Interviewer: A small protein surface that mixes charged, polar and greasy side chains poses a chemical problem: a binder has to make up for the water it strips from the polar groups while finding something nonpolar to cover. Here that surface belongs to a bacterial SH3 domain from Anaerostipes hadrus, and the binder is a nanobody.

The target sequence is: MKATVCNCEKLCVRANPSKDSNVLTIIDVDTVLECELGESTDWCSITKINGIPAIGYCMSRYLKTDESNNRKEVKHG

The starting nanobody is: QVQLVESGGGLVRPGGSLRLSCAASGSSFSFDEMGWYRQAPGKQRELVARIFRGGSTDYADSVKGRFTISRDNAKNAVYLQMNSLKPEDTAVYYCNAERQRDYFEDYWGQGTQVTVSS

The two are predicted to dock like this:
């Protein structure tokens, strides 16, 4: 899914989905990514940065995605 | 050196209100995120609310509609207005601030006790 960096000036792209893992690169606010949510909703697995294949993890709270298409479920009540 | 100082905790009856304040010193620029976490005895620390530089907020489900987080970027301060307090809100409340530069920075206050009891 596409995502855009938000809520920060710069965002760390990390080797593993942990605040303690190595920083692979740093990207600026408004950078466009492609990513996938894992089992944890706290981290996204990066597949592209600015259209170029990449690997790494970013904290989901600093990414703006199209949540209405990916997380819409049937409501109860 | 960055230091976070909380204030505003205390004892209050159920249904009462408190306002927590936290000011950061030793930083000449705003943080990406500031927020409040709480920890009750025997429990893990949990998010209460966070606020980003641009004003976007997240709240724990248990406090939505009762607590309001705000920040003053000029003072490097974050506030938590706590209304309609319940006994389950009893905890030590910790101020947190984060920024991402060449590395991740994560700062915590010493905590302020909030006790909600009749």
């Amino acid at each position: 899914m596409k995502a855009t960096v938000c809520n920060c000036e710069k965002l760390c792209v990390r080797a593993n989905p942990s605040k303690d893992s190595n920083v692979l690169t740093i990207i600026d606010v408004d950078t466009v990514l492609e990513c996938e949510l894992g089992e944890s909703t706290d981290w996204c697995s990066i597949t592209k940065i600015n259209g170029i294949p990449a690997i790494g993890y970013c904290m989901s709270r600093y990414l703006k995605t199209d949540e209405s298409n990916n997380r819409k479920e049937v409501k109860h009540g | 050196q960055v230091q976070l100082v909380e204030s505003g905790g205390g004892l209050v009856r159920p249904g009462g209100s408190l306002r927590l304040s936290c000011a950061a010193s030793g930083s000449s620029f705003s943080f990406d995120e500031m927020g409040w976490y709480r920890q009750a005895p025997g429990k893990q620390r949990e998010l209460v609310a966070r606020i980003f530089r641009g004003g976007s907020t997240d709240y724990a489900d248990s406090v939505k509609g009762r607590f309001t987080i705000s920040r003053d970027n000029a003072k490097n301060a974050v506030y938590l207005q706590m209304n309609s307090l319940k006994p389950e809100d009893t905890a030590v409340y910790y101020c947190n601030a984060e920024r991402q530069r060449d590395y991740f920075e994560d700062y915590w206050g010493q905590g302020t006790q909030v006790t909600v009891s009749s």

How should we read the results?

Designer: All verdicts on binding come from predictions of the interface, and the structures too are computed, not measured. Residues are numbered sequentially along each chain, without an antibody scheme. Each mutant is compared with the current lead, initially the starting nanobody, which has no reliable placement on the target.

Interviewer: Take R50Q+R53E, in the binder's CDR2 loop. What happens?

Designer: Neither arginine has contacts we can assign yet. The mutant comes out behind in the prediction and is set aside. It removes two positive charges and adds a negative one, but its placement is also uncertain, so no contact explains the result.

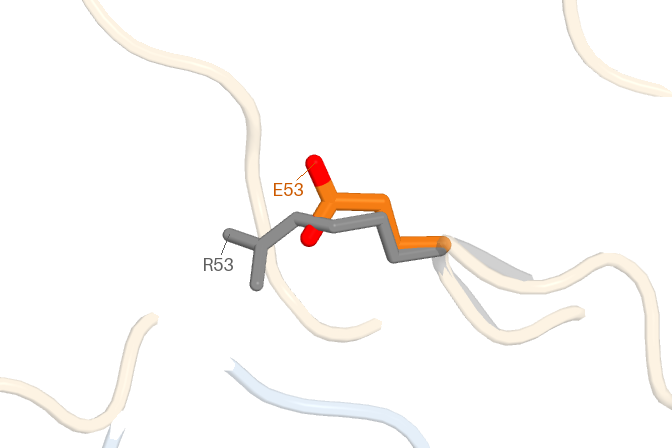
R53E, with no target residue near enough to draw; close-ups show old side chains in gray, new ones in orange and target residues in blue. Only one of the repeated predictions is pictured each time, with dashes for its possible hydrogen bonds; the text follows the consensus of the predictions, so the two can differ.

Interviewer: What about G54Y, in the same loop?

Designer: The glycine has no side chain and no assignable partner. Predicted binding is improved, and this mutant becomes the current lead. The model now places the nanobody with Tyr54 against the target's Asn7 and Cys8. The ring probably gives CDR2 a broad surface to rest on that target loop.

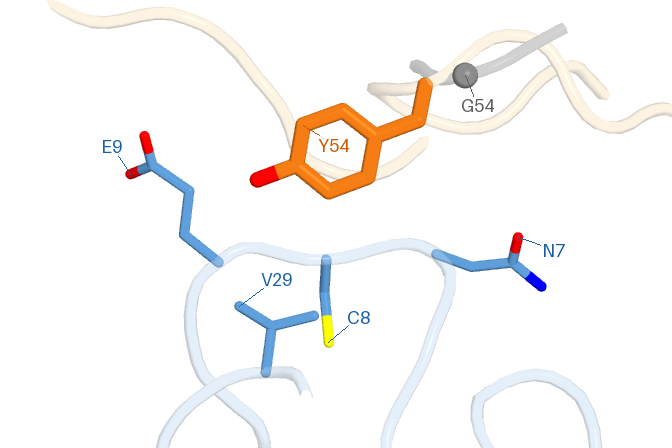
G54Y beside target residues Asn7, Cys8, Glu9 and Val29.

Interviewer: And S56A, two positions along?

Designer: The binder's Ser56 only grazes the target's Asn7. The substitution is predicted to be tolerated, with no clear gain, so serine stays. Alanine makes the same faint contact, suggesting that the hydroxyl contributes little in this design.

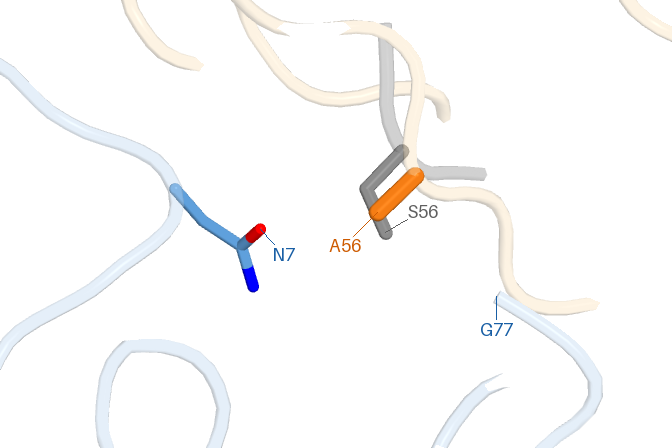
S56A with target residues Asn7 and Gly77.

Interviewer: How does Q100F, in CDR3, fare?

Designer: The binder's Gln100 lies against the target's Leu11. Phenylalanine is predicted to be severely damaging, and we keep glutamine. The mutant has no dependable placement. A neighboring leucine might seem to invite an aromatic ring, but the spot may need a slimmer, more flexible side chain that can hydrogen bond.

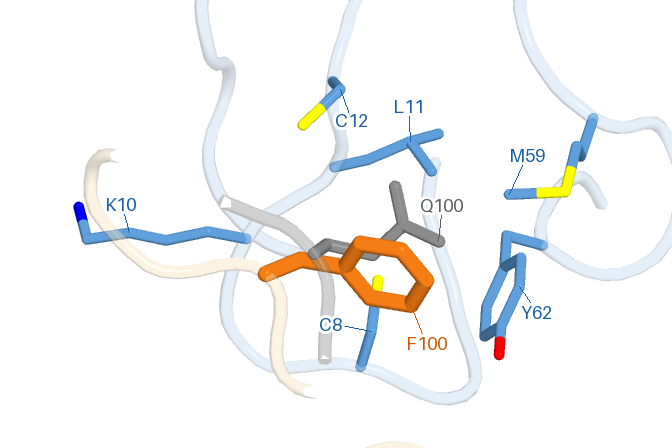
Q100F among target residues including Lys10, Leu11 and Cys12.

Interviewer: Staying in CDR3, what does E98Y+F104L do?

Designer: The binder's Glu98 forms salt bridges with the target's Lys19 and Arg61, and its Phe104 leans on that same lysine. The pair comes out ahead in the prediction and is carried forward. Tyr98 nestles against the target's Lys19, Met59 and Tyr62, Leu104 has no consistent partner, and the binder's Gln100 gains contact with the target's Lys10. Burying a ring may be worth more than exposed salt bridges, which compete with water, though neither substitution can take the credit alone.

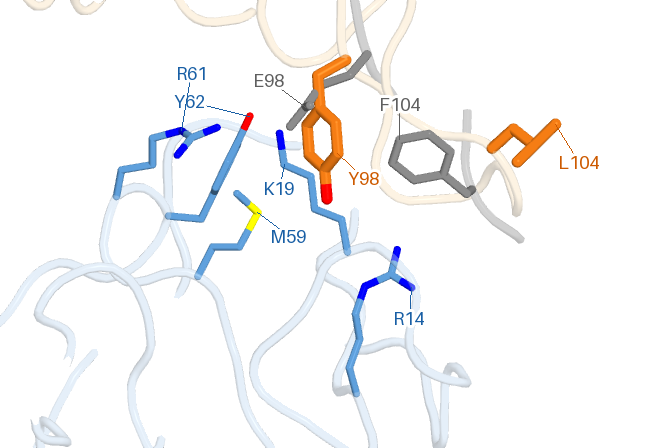
E98Y+F104L with target residues Arg14, Lys19, Met59, Arg61 and Tyr62.

Interviewer: What follows from D102F?

Designer: The binder's Asp102 just brushes the target's Arg14. The substitution is computed to be favorable and joins the current lead. Phe102 covers the target's Val23 and Ile26, nonpolar side chains that plausibly suit a ring better than a carboxylate. Over in CDR2, the binder's Arg53 also gains a salt bridge with the target's Glu9.

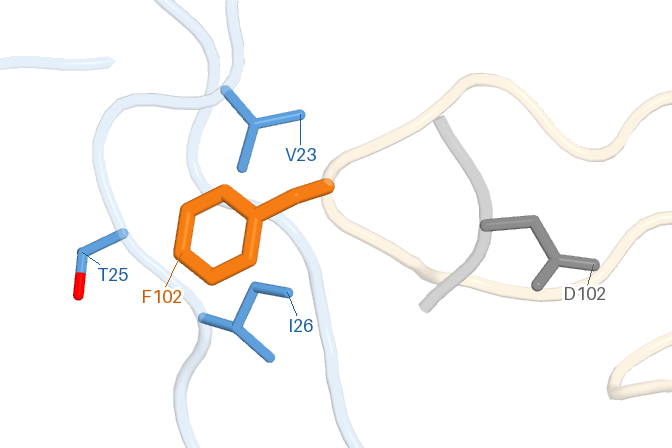
D102F next to target residues Val23, Thr25 and Ile26.

Interviewer: Suppose we make Y54K.

Designer: The binder's Tyr54 rests on the target's Asn7 and Cys8. With lysine, predicted binding is reduced, so tyrosine remains. Lys54 only skims the target's Cys8 and Val29, and the bridge from binder Arg53 to target Glu9 disappears. Since glycine also does worse than tyrosine here, the ring's flat surface seems to be what counts.

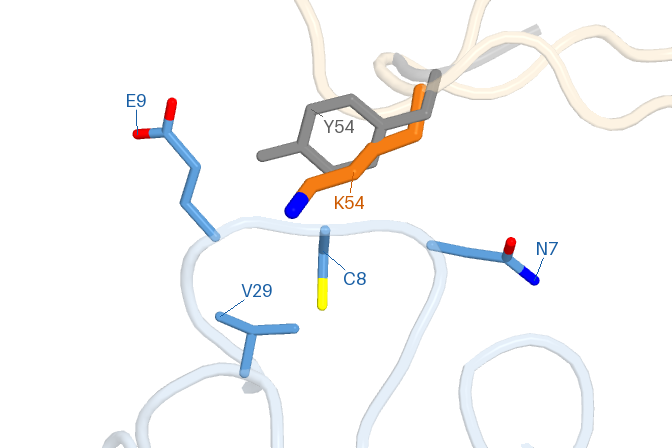
Y54K near target residues Asn7, Cys8, Glu9 and Val29.

Interviewer: What about F29S+S56A?

Designer: Phe29, in the binder's CDR1, has no lasting contact with the target, while its Ser56 now hydrogen bonds to the target's Asn7. The combination is predicted to be advantageous, and both substitutions are kept. Ser29 has no lasting partner either, and Ala56 only glances off that asparagine, so the contacts don't explain the gain. S56A alone was neutral earlier, which hints at position 29, but that was in a different background.

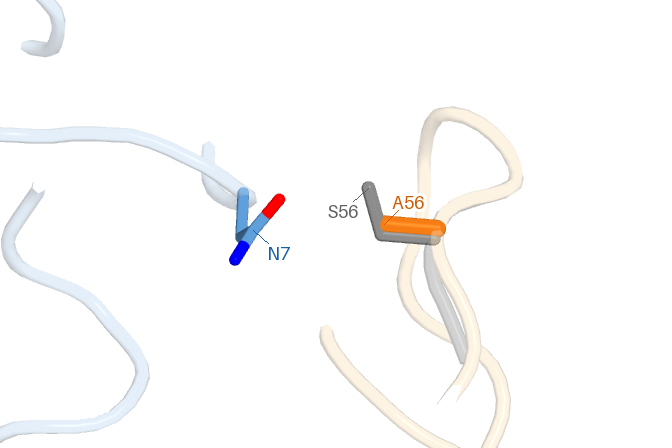
S56A beside the target's Asn7.

Interviewer: How does F102L+L104N compare?

Designer: In the current lead, Phe102 spans the target's Val23, Thr25 and Ile26, and Leu104 has settled against the target's Lys19. The mutant falls behind in the prediction and is dropped. Leu102 keeps the valine and isoleucine but misses the threonine, and Asn104 trades the lysine for a hydrogen bond to the target's Asp20. Binder Arg53 also loses its bridge to target Glu9. Reduced nonpolar coverage is a plausible cause, at either position or both.

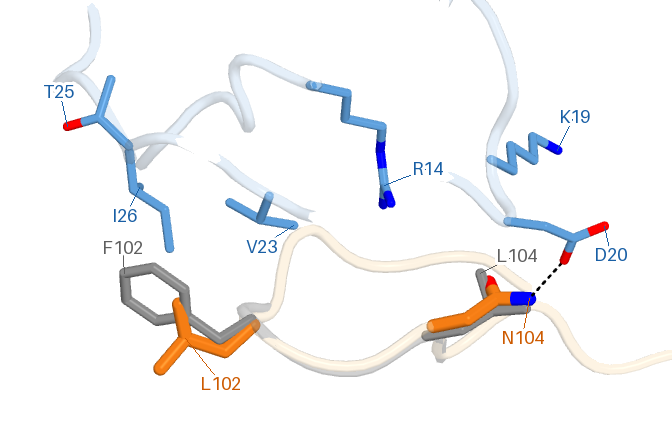
F102L+L104N with target residues including Lys19, Asp20, Val23, Thr25 and Ile26.

Interviewer: And Y98I+L104Y?

Designer: The binder's Tyr98 hydrogen bonds to the target's Arg14 and sits against Lys19, Met59 and Tyr62 there; its Leu104 also touches that lysine. This mutant comes out far behind in the prediction, leaving the current lead in place. Ile98 makes only faint contact with the target's Arg61 and Tyr62, while Tyr104 takes up the target's Arg14, Lys19 and Met59. The nanobody shifts, and its Asp32, Gln100 and Phe102 lose the target's Tyr62, Lys10 and Val23, respectively. The new ring may be taking over part of the vacated site at the expense of the wider fit.

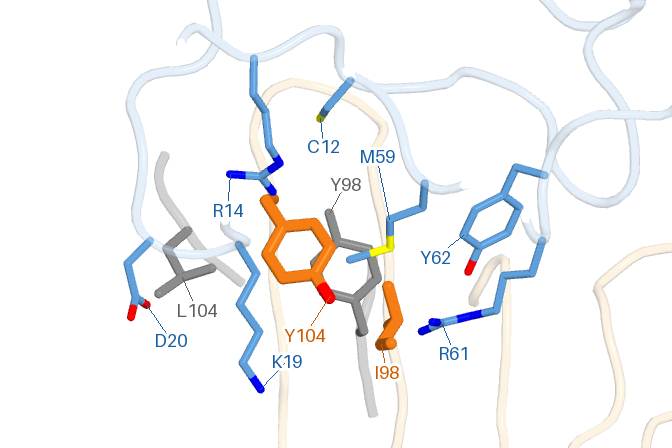
Y98I+L104Y amid target residues including Arg14, Lys19, Met59, Arg61 and Tyr62.

Interviewer: What is the result for E33P+F102D?

Designer: Glu33, in the binder's CDR1, forms a salt bridge with the target's Arg61 and a hydrogen bond with its Tyr62. The binder's Phe102 covers the target patch of Val23, Thr25 and Ile26. Predicted binding is sharply reduced, and neither substitution is kept. No trustworthy arrangement emerges. Proline cannot make glutamate's polar interactions, and aspartate has already done worse than phenylalanine at 102, so both may contribute.

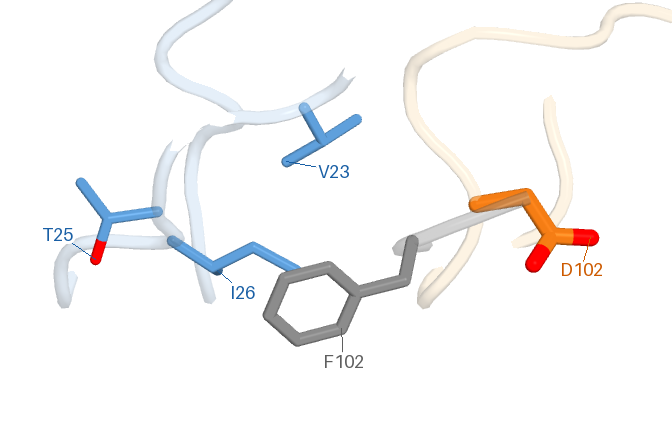
F102D alongside target residues Val23, Thr25 and Ile26.

Interviewer: What about Q100F+F102L?

Designer: The binder's Gln100 now lies along the target's Lys10 and Leu11 and hydrogen bonds to the backbone of its Cys12. Binder Phe102 is on the patch around target Ile26. The pair is computed to be strongly unfavorable and is discarded. The model cannot settle on a placement, as happened with Q100F alone. That makes position 100 the likelier culprit, since a phenyl ring cannot replace an amide's hydrogen bond, though Leu102 may add to the cost.

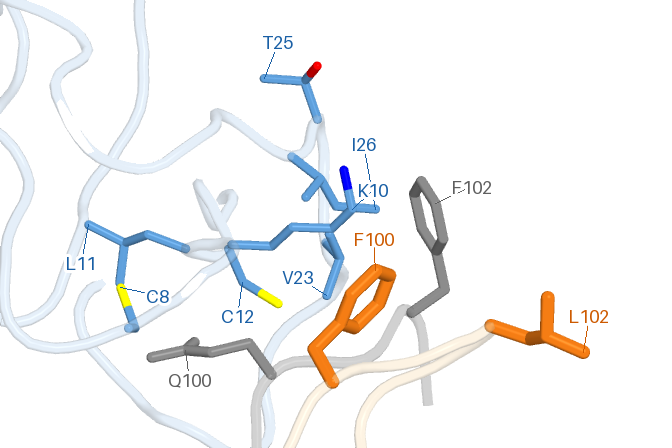
Q100F+F102L with target residues including Lys10, Leu11, Cys12, Val23 and Ile26.

Interviewer: Does D58E change anything?

Designer: Asp58, in the binder's CDR2, has no regular partner on the target. Predicted binding is essentially unchanged, so aspartate stays. The longer glutamate just reaches the target's Arg61, probably too loosely for the opposite charges to matter.

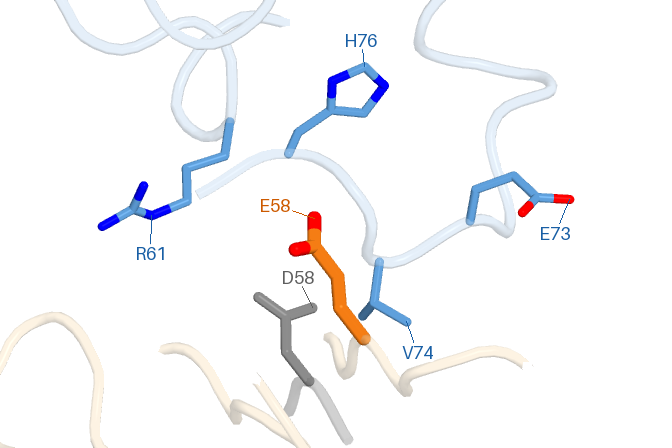
D58E with target residues Arg61, Glu73, Val74 and His76.

Interviewer: How about D32V+R50E?

Designer: The binder's Asp32, in CDR1, fits against the target's Cys8 and Tyr62. Its Arg50 lies against the target's Arg61, bringing like charges close together. The mutant is predicted to be very damaging and is not adopted. It has no reliable position on the target. Reversing the charge at 50 looks attractive on paper, but arginines can stack together, and branched valine may fit poorly where aspartate sat. We cannot separate the two effects.

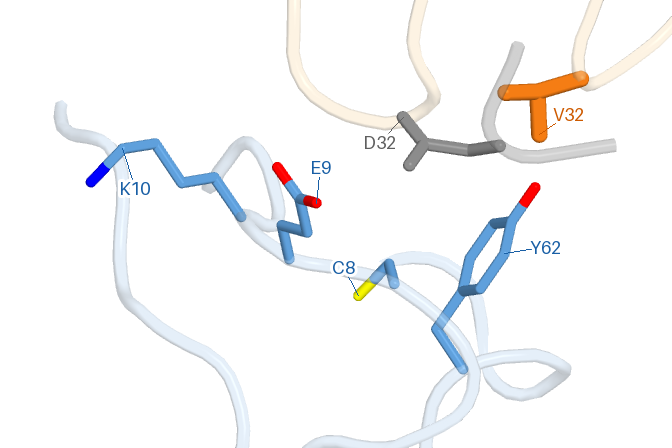
D32V near target residues Cys8, Glu9, Lys10 and Tyr62.

Interviewer: And L104Y by itself?

Designer: The binder's Leu104 leans on the target's Lys19. Tyrosine comes out behind in the prediction, so leucine is retained. Tyr104 touches both Lys19 and Asp20 on the target, and the contacts give no clear reason for the loss. The setback is smaller than with Y98I+L104Y, suggesting that removing the binder's Tyr98 carries a cost of its own.

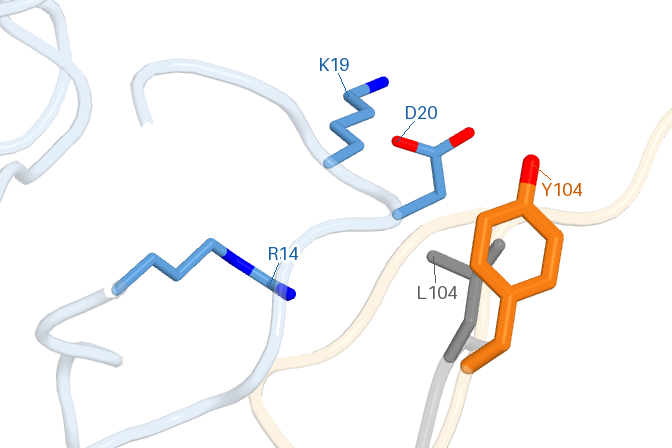
L104Y beside target residues Arg14, Lys19 and Asp20.

Interviewer: What happens with F52R+L104Q?

Designer: Phe52, in the binder's CDR2, is set against the target's Asn7, Arg61 and Tyr62, and its Leu104 against the target's Lys19. Predicted binding is greatly reduced, and the current lead stands. The mutant cannot be placed with any assurance. Arginine at 52 would remove a ring and bring more positive charge toward the target's Arg61, a plausible penalty, but the glutamine could share the blame.

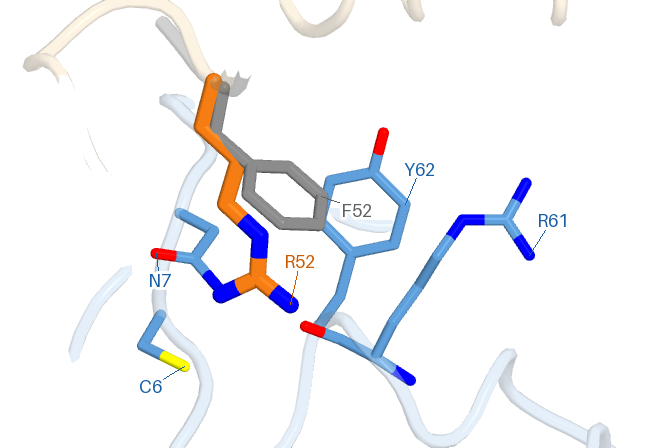
F52R with target residues Cys6, Asn7, Arg61 and Tyr62.

Interviewer: Which design is best overall?

Designer: The one carrying F29S+G54Y+S56A+E98Y+D102F+F104L. It comes out far ahead of the start in the prediction, although confidence in its modelled interface is only moderate.

Its sequence is: QVQLVESGGGLVRPGGSLRLSCAASGSSSSFDEMGWYRQAPGKQRELVARIFRYGATDYADSVKGRFTISRDNAKNAVYLQMNSLKPEDTAVYYCNAYRQRFYLEDYWGQGTQVTVSS

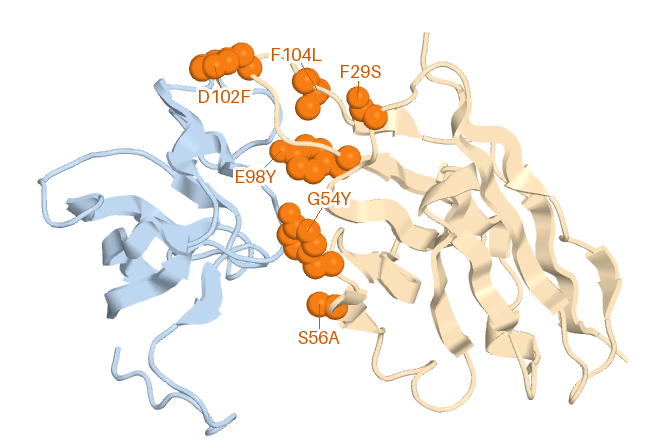
The whole final complex, with the target in pale blue, the binder in pale orange and side chains that differ from the start as orange spheres.

Interviewer: So what does this target want from a binder?

Designer: The predictions favor aromatic rings in particular places: binder Tyr54 on target Asn7 and Cys8, Phe102 on target Val23, Thr25 and Ile26, and Tyr98 among target Lys19, Met59 and Tyr62, hydrogen bonding to Arg14. The evidence is cleanest for 54 and 102, where single substitutions show the gain. Between the CDR3 rings, they favor a slim, polar glutamine at 100 that reaches the target's Cys12 backbone, and at 104 they prefer leucine to tyrosine.

They also favor keeping the binder's Asp32, Glu33, Arg50 and Phe52 around the target's Arg61 and Tyr62, though these are only ever changed in pairs. Modelled salt bridges from binder Arg53 to target Glu9 and from binder Asp106 to target Lys19 complete the interface, while binder positions 56 and 58 tolerate the conservative substitutions tried. The predictions argue against phenylalanine at 100, lysine at 54 and aspartate at 102, and against assuming that an extra contact or a better charge match must help.